# Mutating a minibinder against S-adenosylmethionine decarboxylase

An arginine near the end of the target chain met the starting binder in two ways, by hydrogen bonding to hydroxyl groups and by lying against an aromatic ring. The target was the S-adenosylmethionine decarboxylase proenzyme of an unclassified Fusobacterium. All structures and binding outcomes here were computational predictions, and none was measured.

Target sequence: MEYEFCGTHLIAEGYFLNYDDLNNINLFLELLNKGIHKANVTNCGTLIKKFEPTGITIVILLSESHISIHTYPEKQALFLDIFTCGAKNPKIIFNEIKNYFSKKEKKGAKFDIKIFKRGKKN

Starting binder: QLSAANRARLVAILQSTIDFLLERIDENEAEAADGDDDEINYTNAIYRSSVDFARWLIEELTA

Predicted complex (target, then binder):
Amino acid sequence: MEYEFCGTHLIAEGYFLNYDDLNNINLFLELLNKGIHKANVTNCGTLIKKFEPTGITIVILLSESHISIHTYPEKQALFLDIFTCGAKNPKIIFNEIKNYFSKKEKKGAKFDIKIFKRGKKN
Amino acid sequence: QLSAANRARLVAILQSTIDFLLERIDENEAEAADGDDDEINYTNAIYRSSVDFARWLIEELTA
Repeated sequence: MEYEFCGTHLIAEGYFLNYDDLNNINLFLELLNKGIHKANVTNCGTLIKKFEPTGITIVILLSESHISIHTYPEKQALFLDIFTCGAKNPKIIFNEIKNYFSKKEKKGAKFDIKIFKRGKKN
Repeated sequence: QLSAANRARLVAILQSTIDFLLERIDENEAEAADGDDDEINYTNAIYRSSVDFARWLIEELTA
């Protein structure tokens, strides 16, 4: 059985982010859903965990790929992992989060990203 | 909440990510040649954080 499958995988760390925003589940759901819509991908299921006293994890299944985010408000940081299948672009989803925090923190927020092509390649 | 099938799919995706990133770490460490390469060390720290997060997620999804 043969199939052609290419995807783009983005991993990111964000630093110097607002503590209260990093605990705000509704904020991240809004940003992620907006990015998912813009990237023309489909949410097939969402798992949310809230940690005491602080921190959240959101995992979203996108057909055969995923989004996951985990926040460390005590470190003003987050980790983000976005894999999108085919020609879909995970930077569209990442940019919703990056743009929100860059405006909010003005010049303080920083993001380190790595982008990979995964799957069969010609 | 995710169904059992969706949890299994996520576990497979996360395990594939772990394997991929561990291979990248090994390649980068070989390139460093025991040198003082701050860029490689920084990059591998990002990969290790992602591996740690993926391992934690697999544990949560299978608990």

The 63-residue binder laid two helices across the target's strands, with helix 1 reaching that arginine, Arg118. Each mutant was made from and compared with the incumbent, the best design so far.

## Leu2Met

Binder Leu2, in the opening loop, rested on target Gly45, Thr46 and Leu47. The predicted effect of Leu2Met on binding was favorable, and the mutant became the incumbent. Methionine gave up target Leu47, while binder Ile13 reached target Glu64. These contacts did not clearly explain the gain.

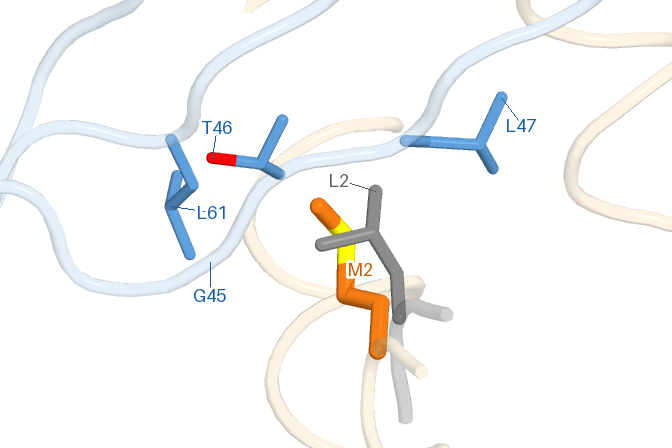
Leu2Met, with the old side chain gray, the new one orange, and target Gly45, Thr46, Leu47 and Leu61 blue. Dashes in these pictures mark polar contacts in a single prediction; the text goes by what most predictions agree on, which may be fewer bonds.

## Ser16Val

Binder Ser16, in helix 1, touched target Phe5 and hydrogen-bonded to Arg118. Ser16Val left a far weaker predicted binder, with no reliable placement on the target. Valine lacks a hydroxyl and suits helices poorly, and either could have mattered.

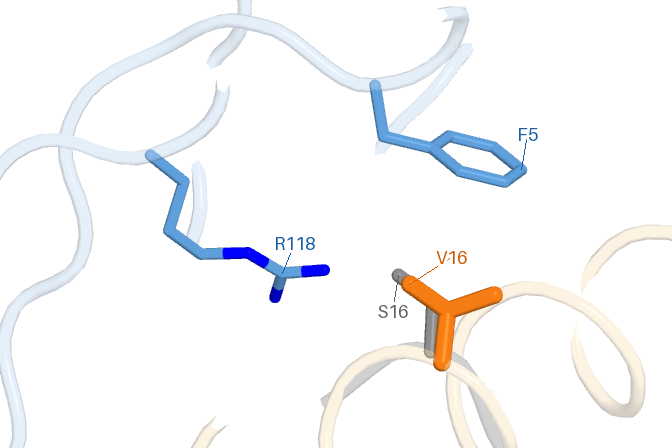
Ser16Val laid onto the incumbent's pose, beside target Phe5 and Arg118.

## Ser49Lys

Binder Ser49, in helix 2, only grazed target Glu13 and Phe79. With Ser49Lys, the modelled association seemed to improve, and the mutation was kept. Lysine lay against both residues and formed a salt bridge with the glutamate, so reach and positive charge probably helped.

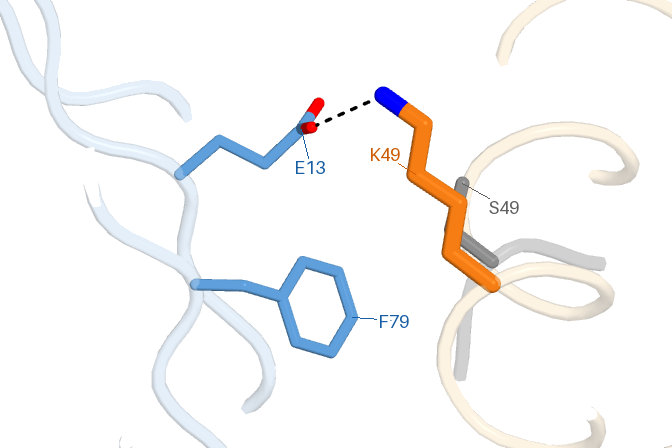
Ser49Lys beside target Glu13 and Phe79.

## Ala54Tyr

Binder Ala54, in helix 2, had no lasting contact with the target. The computed effect of Ala54Tyr was unfavorable. Tyrosine hydrogen-bonded to target Ser68, His70 and Asp81, but the binder shifted, and its Leu10 and Leu14 left target His66. In this background, accommodating the ring apparently cost more than the bonds returned.

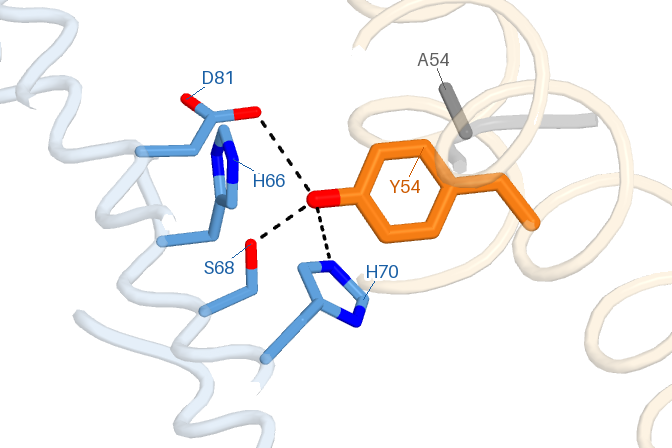
Ala54Tyr among target His66, Ser68, His70 and Asp81.

## Lys49Leu, Phe53Met and Glu60Asn

In helix 2, binder Lys49 paired with target Glu13, and binder Glu60 with target Lys49. Binder Phe53 touched target His70, Tyr72 and Phe79. The three mutations left a much weaker predicted binder. Leucine kept only target Phe79, methionine kept only His70, and asparagine hydrogen-bonded to the target lysine. Losing both salt bridges and aromatic packing probably hurt, in unknown proportions.

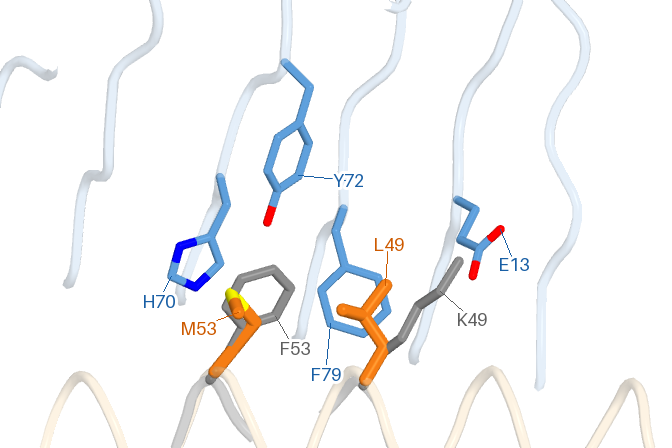
Phe53Met and Lys49Leu with target Glu13, His70, Tyr72 and Phe79.

## Glu23Gly, Leu57Gln and Leu61Pro

Binder Glu23, in helix 1, hydrogen-bonded to target Tyr3. In helix 2, binder Leu57 touched target Val59 and His70, and binder Leu61 brushed target Leu47. With these mutations, the modelled association seemed to deteriorate. Glutamine stayed on target Val59 and hydrogen-bonded to His70, but glycine and proline made no steady contact. Both tend to destabilize helices, which may have contributed.

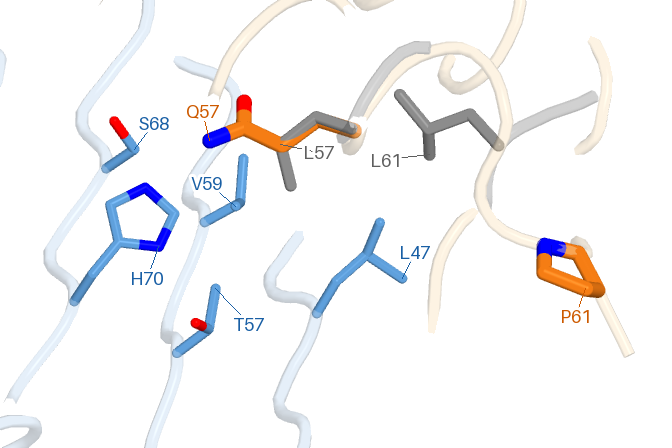
Leu57Gln and Leu61Pro near target Leu47, Val59 and His70.

## Ile13Trp, Phe20Tyr and Glu60Arg

In helix 1, binder Ile13 touched target Phe5, Glu64, Ser65 and His66, and binder Phe20 met target Tyr3, Phe116 and Arg118. Binder Glu60 paired with target Lys49. The predicted effect of the three mutations was strongly unfavorable, and no trustworthy pose emerged. Added bulk or repulsion between arginine and lysine could have been responsible.

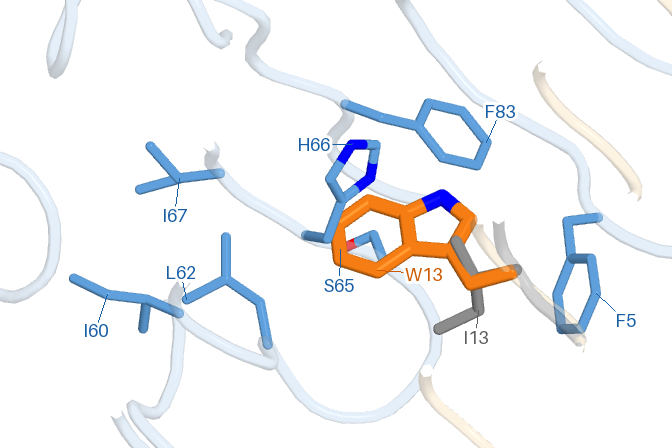
Ile13Trp laid onto the incumbent's pose, near target Phe5, Ser65 and His66.

## Tyr47Phe

Binder Tyr47, in helix 2, lay against target Ile11 and Phe116. Tyr47Phe left a predicted binder about as good as the incumbent, which was retained. Phenylalanine made the same contacts, suggesting that the hydroxyl added little.

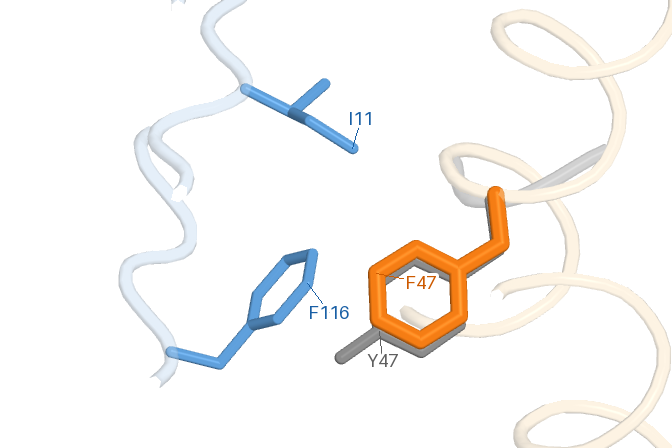
Tyr47Phe beside target Ile11 and Phe116.

## Ser50Leu

Binder Ser50, in helix 2, touched target Phe79 and hydrogen-bonded to Asp81. With Ser50Leu, the computed association seemed to weaken. Leucine merely skimmed target Ile11, His70 and Phe79, probably a poor exchange for the hydrogen bond.

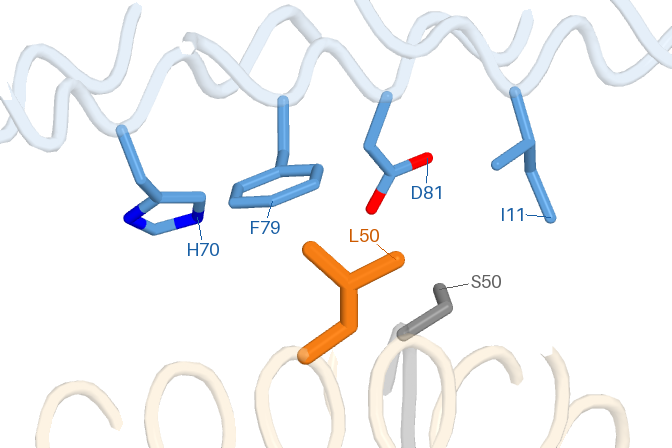
Ser50Leu among target Ile11, His70, Phe79 and Asp81.

## Lys49Tyr

Binder Lys49 lay along target Glu13 and Phe79, pairing with the glutamate's charge. The predicted effect of Lys49Tyr was unfavorable. Tyrosine touched both residues but could form no salt bridge, which suggested that charge was lysine's main advantage.

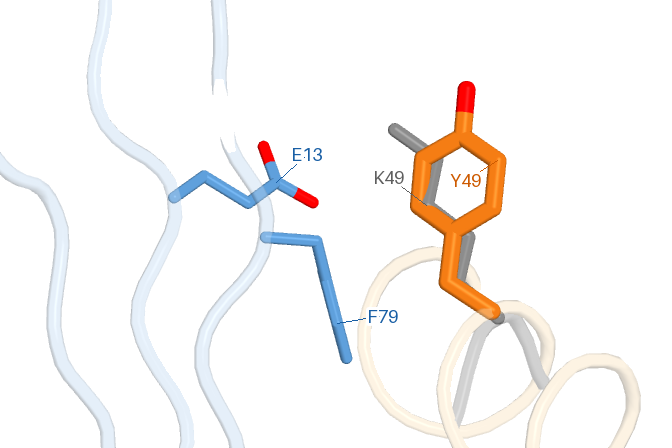
Lys49Tyr beside target Glu13 and Phe79.

## Ile13His

Binder Ile13 sat against target Phe5, Glu64, Ser65 and His66. Ile13His left a weaker predicted binder. Histidine retained only target Glu64 and Ser65, and neighbouring helix 1 residues also lost contacts, so the flat ring may have fitted poorly.

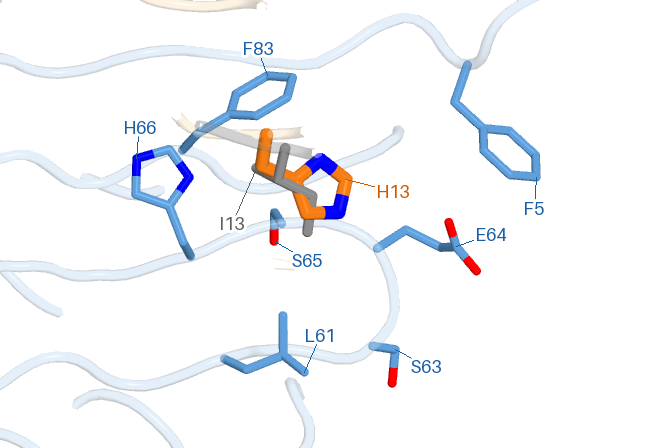
Ile13His near target Phe5, Glu64, Ser65 and His66.

## Gln1Ser, Thr17Ser and Leu57Ile

Binder Gln1 grazed target Thr46, and binder Leu57 touched target Val59 and His70. Binder Thr17, in helix 1, met target His9 and hydrogen-bonded to Arg118. With these mutations, the modelled association seemed to improve, and all three were carried forward.

Binder Ser1 had no steady contact, Ser17 kept only the bond to target Arg118, and binder Ile57 kept both partners. Elsewhere, binder Tyr42 and Ile46 gained packing against target Asp112 and Phe79, respectively. Helix 2 may have settled better, but no single mutation could be credited.

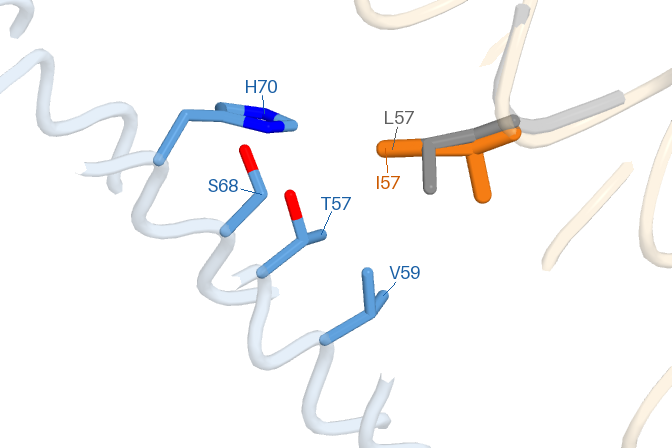
Leu57Ile with target Thr57, Val59, Ser68 and His70.

## Phe20Tyr

Binder Phe20 now rested on target Phe116 and Arg118. The computed effect of Phe20Tyr alone was strongly unfavorable, and the binder could not be placed with confidence. The added hydroxyl may have lacked room or a partner, which could also account for the earlier triple mutant containing it.

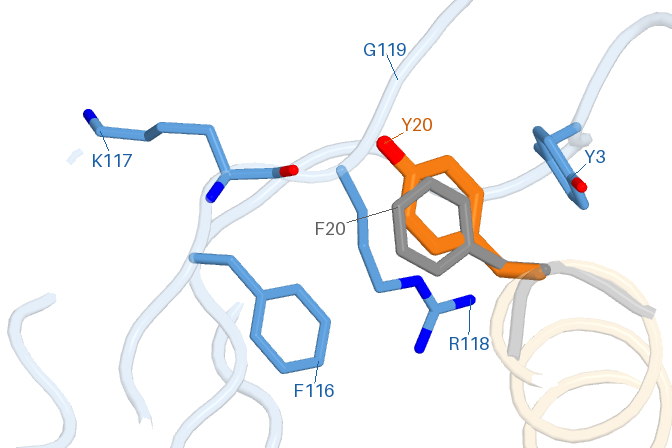
Phe20Tyr laid onto the incumbent's pose, near target Tyr3, Phe116 and Arg118.

## Ile13Glu, Ile46Leu and Ala54Tyr

Binder Ile13 still touched target Phe5, Glu64, Ser65 and His66. In helix 2, binder Ile46 met target Ile11 and Phe79, while binder Ala54 had no steady partner. The three mutations left a stronger predicted binder, which became the incumbent.

The new glutamate touched target Glu64 and formed a salt bridge with Lys120. Leucine added contact with target Glu13. Tyrosine hydrogen-bonded to target His9 and Asp81 and leaned on His66. Ala54Tyr had been unfavorable alone, so the changed background may have let its ring sit differently, although its own contribution was not isolated.

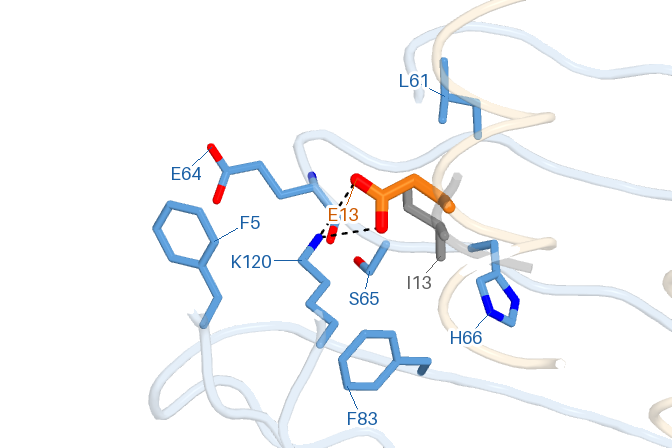
Ile13Glu near target Phe5, Glu64, His66 and Lys120.

## Leu46His

Binder Leu46 contacted target Ile11, Glu13 and Phe79. With Leu46His, the modelled association seemed to deteriorate sharply. Histidine hydrogen-bonded to target Glu13 but left Ile11, and the salt bridges to target Lys114 and Lys120 disappeared. An aliphatic side chain probably suited this largely nonpolar patch better.

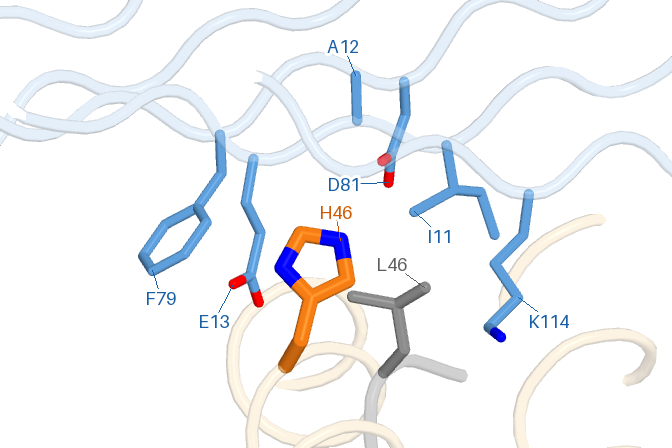
Leu46His among target Ile11, Glu13 and Phe79.

## Phe20Glu, Phe53Leu and Trp56Phe

Binder Phe20 touched target Phe116 and Arg118, and binder Phe53 met target His70 and Phe79. Binder Trp56, in helix 2, covered target Lys49, Phe51 and Thr57. The predicted effect of the three mutations was unfavorable. Leucine kept both partners, but glutamate held only target Arg118, and the new phenylalanine only target Phe51. Reduced nonpolar coverage was a plausible shared cause.

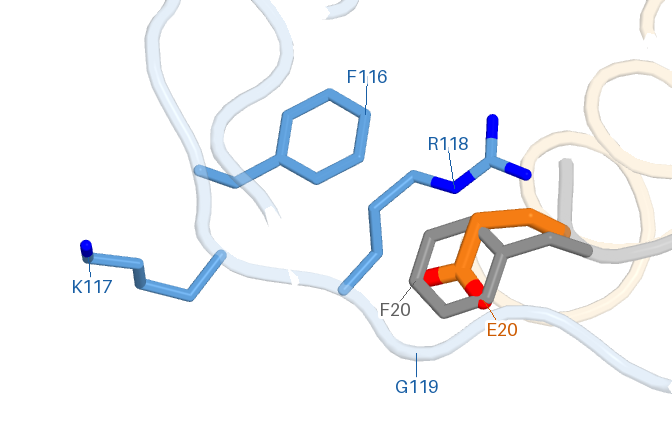
Phe20Glu beside target Phe116 and Arg118.

## Leu10Phe, Leu14His and Phe20Trp

Along helix 1, binder Leu10 touched target Val59 and Leu61, binder Leu14 met target His66, and binder Phe20 met target Phe116 and Arg118. The mutations left a far weaker predicted binder, without a dependable pose. Three bulkier side chains may have crowded this face of the helix.

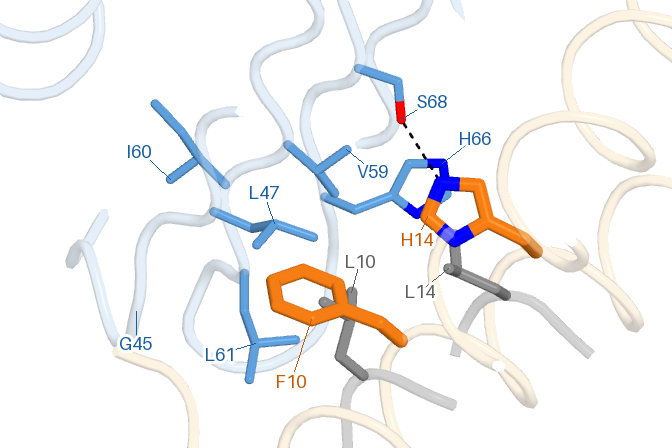
Leu10Phe and Leu14His near target Val59, Leu61 and His66.

## Leu10Phe

Binder Leu10, against target Val59 and Leu61, was next mutated alone. With Leu10Phe, the computed association seemed to weaken. The ring also reached target Ile60 and His66, but binder Met2 left target Leu47, and binder Glu13 lost its salt bridge to target Lys120. The extra bulk probably disturbed contacts on either side.

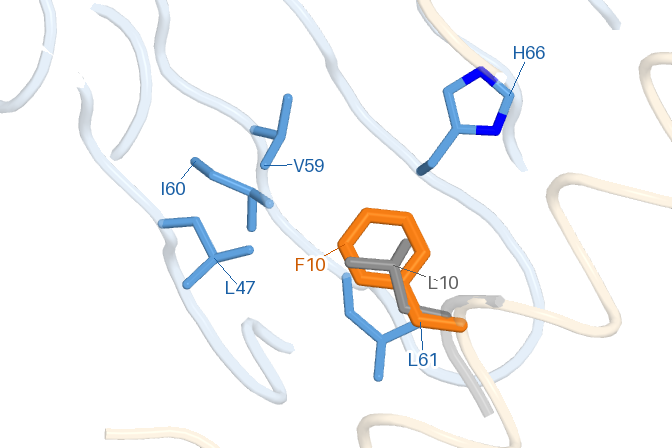
Leu10Phe among target Leu47, Val59, Ile60, Leu61 and His66.

## The final design and the target's preferences

The best design carried Gln1Ser, Leu2Met, Ile13Glu, Thr17Ser, Ile46Leu, Ser49Lys, Ala54Tyr and Leu57Ile, and was predicted to bind far better than the start.

Final binder: SMSAANRARLVAELQSSIDFLLERIDENEAEAADGDDDEINYTNALYRKSVDFYRWIIEELTA

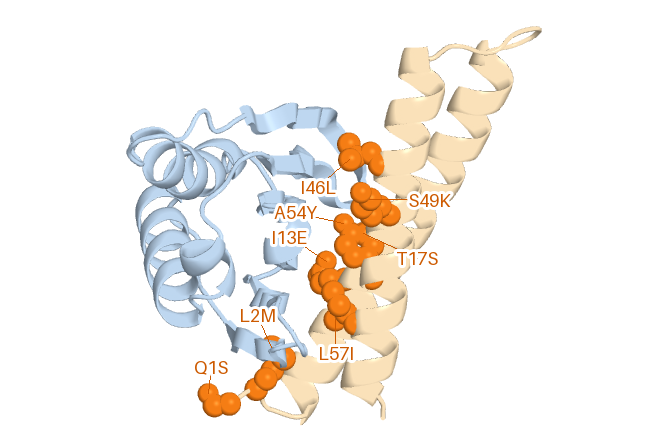
The final complex, with the target pale blue, the binder pale orange, and side chains that differ from the start as orange spheres.

The predictions favored nonpolar side chains of closely matched size across the target's strands. Binder Phe20 covered target Phe116 and Arg118, binder Leu10 met target Val59 and Leu61, and binder Leu46 met target Ile11 and Phe79. Either tyrosine or phenylalanine served at binder position 47. The best design also kept Phe53 and Trp56, though these were only mutated in combinations.

Among polar contacts, the predictions favored small hydroxyl side chains at binder positions 16 and 50, facing target Arg118 and Asp81, and a lysine at 49, facing target Glu13. Binder Glu13 and Tyr54 were favored only as a set with Leu46.

They went against nonpolar replacements for those two serines and against removing the charge at binder position 49. They also disfavored phenylalanine at 10, histidine at 13 or 46, and even a single added hydroxyl on the ring at 20.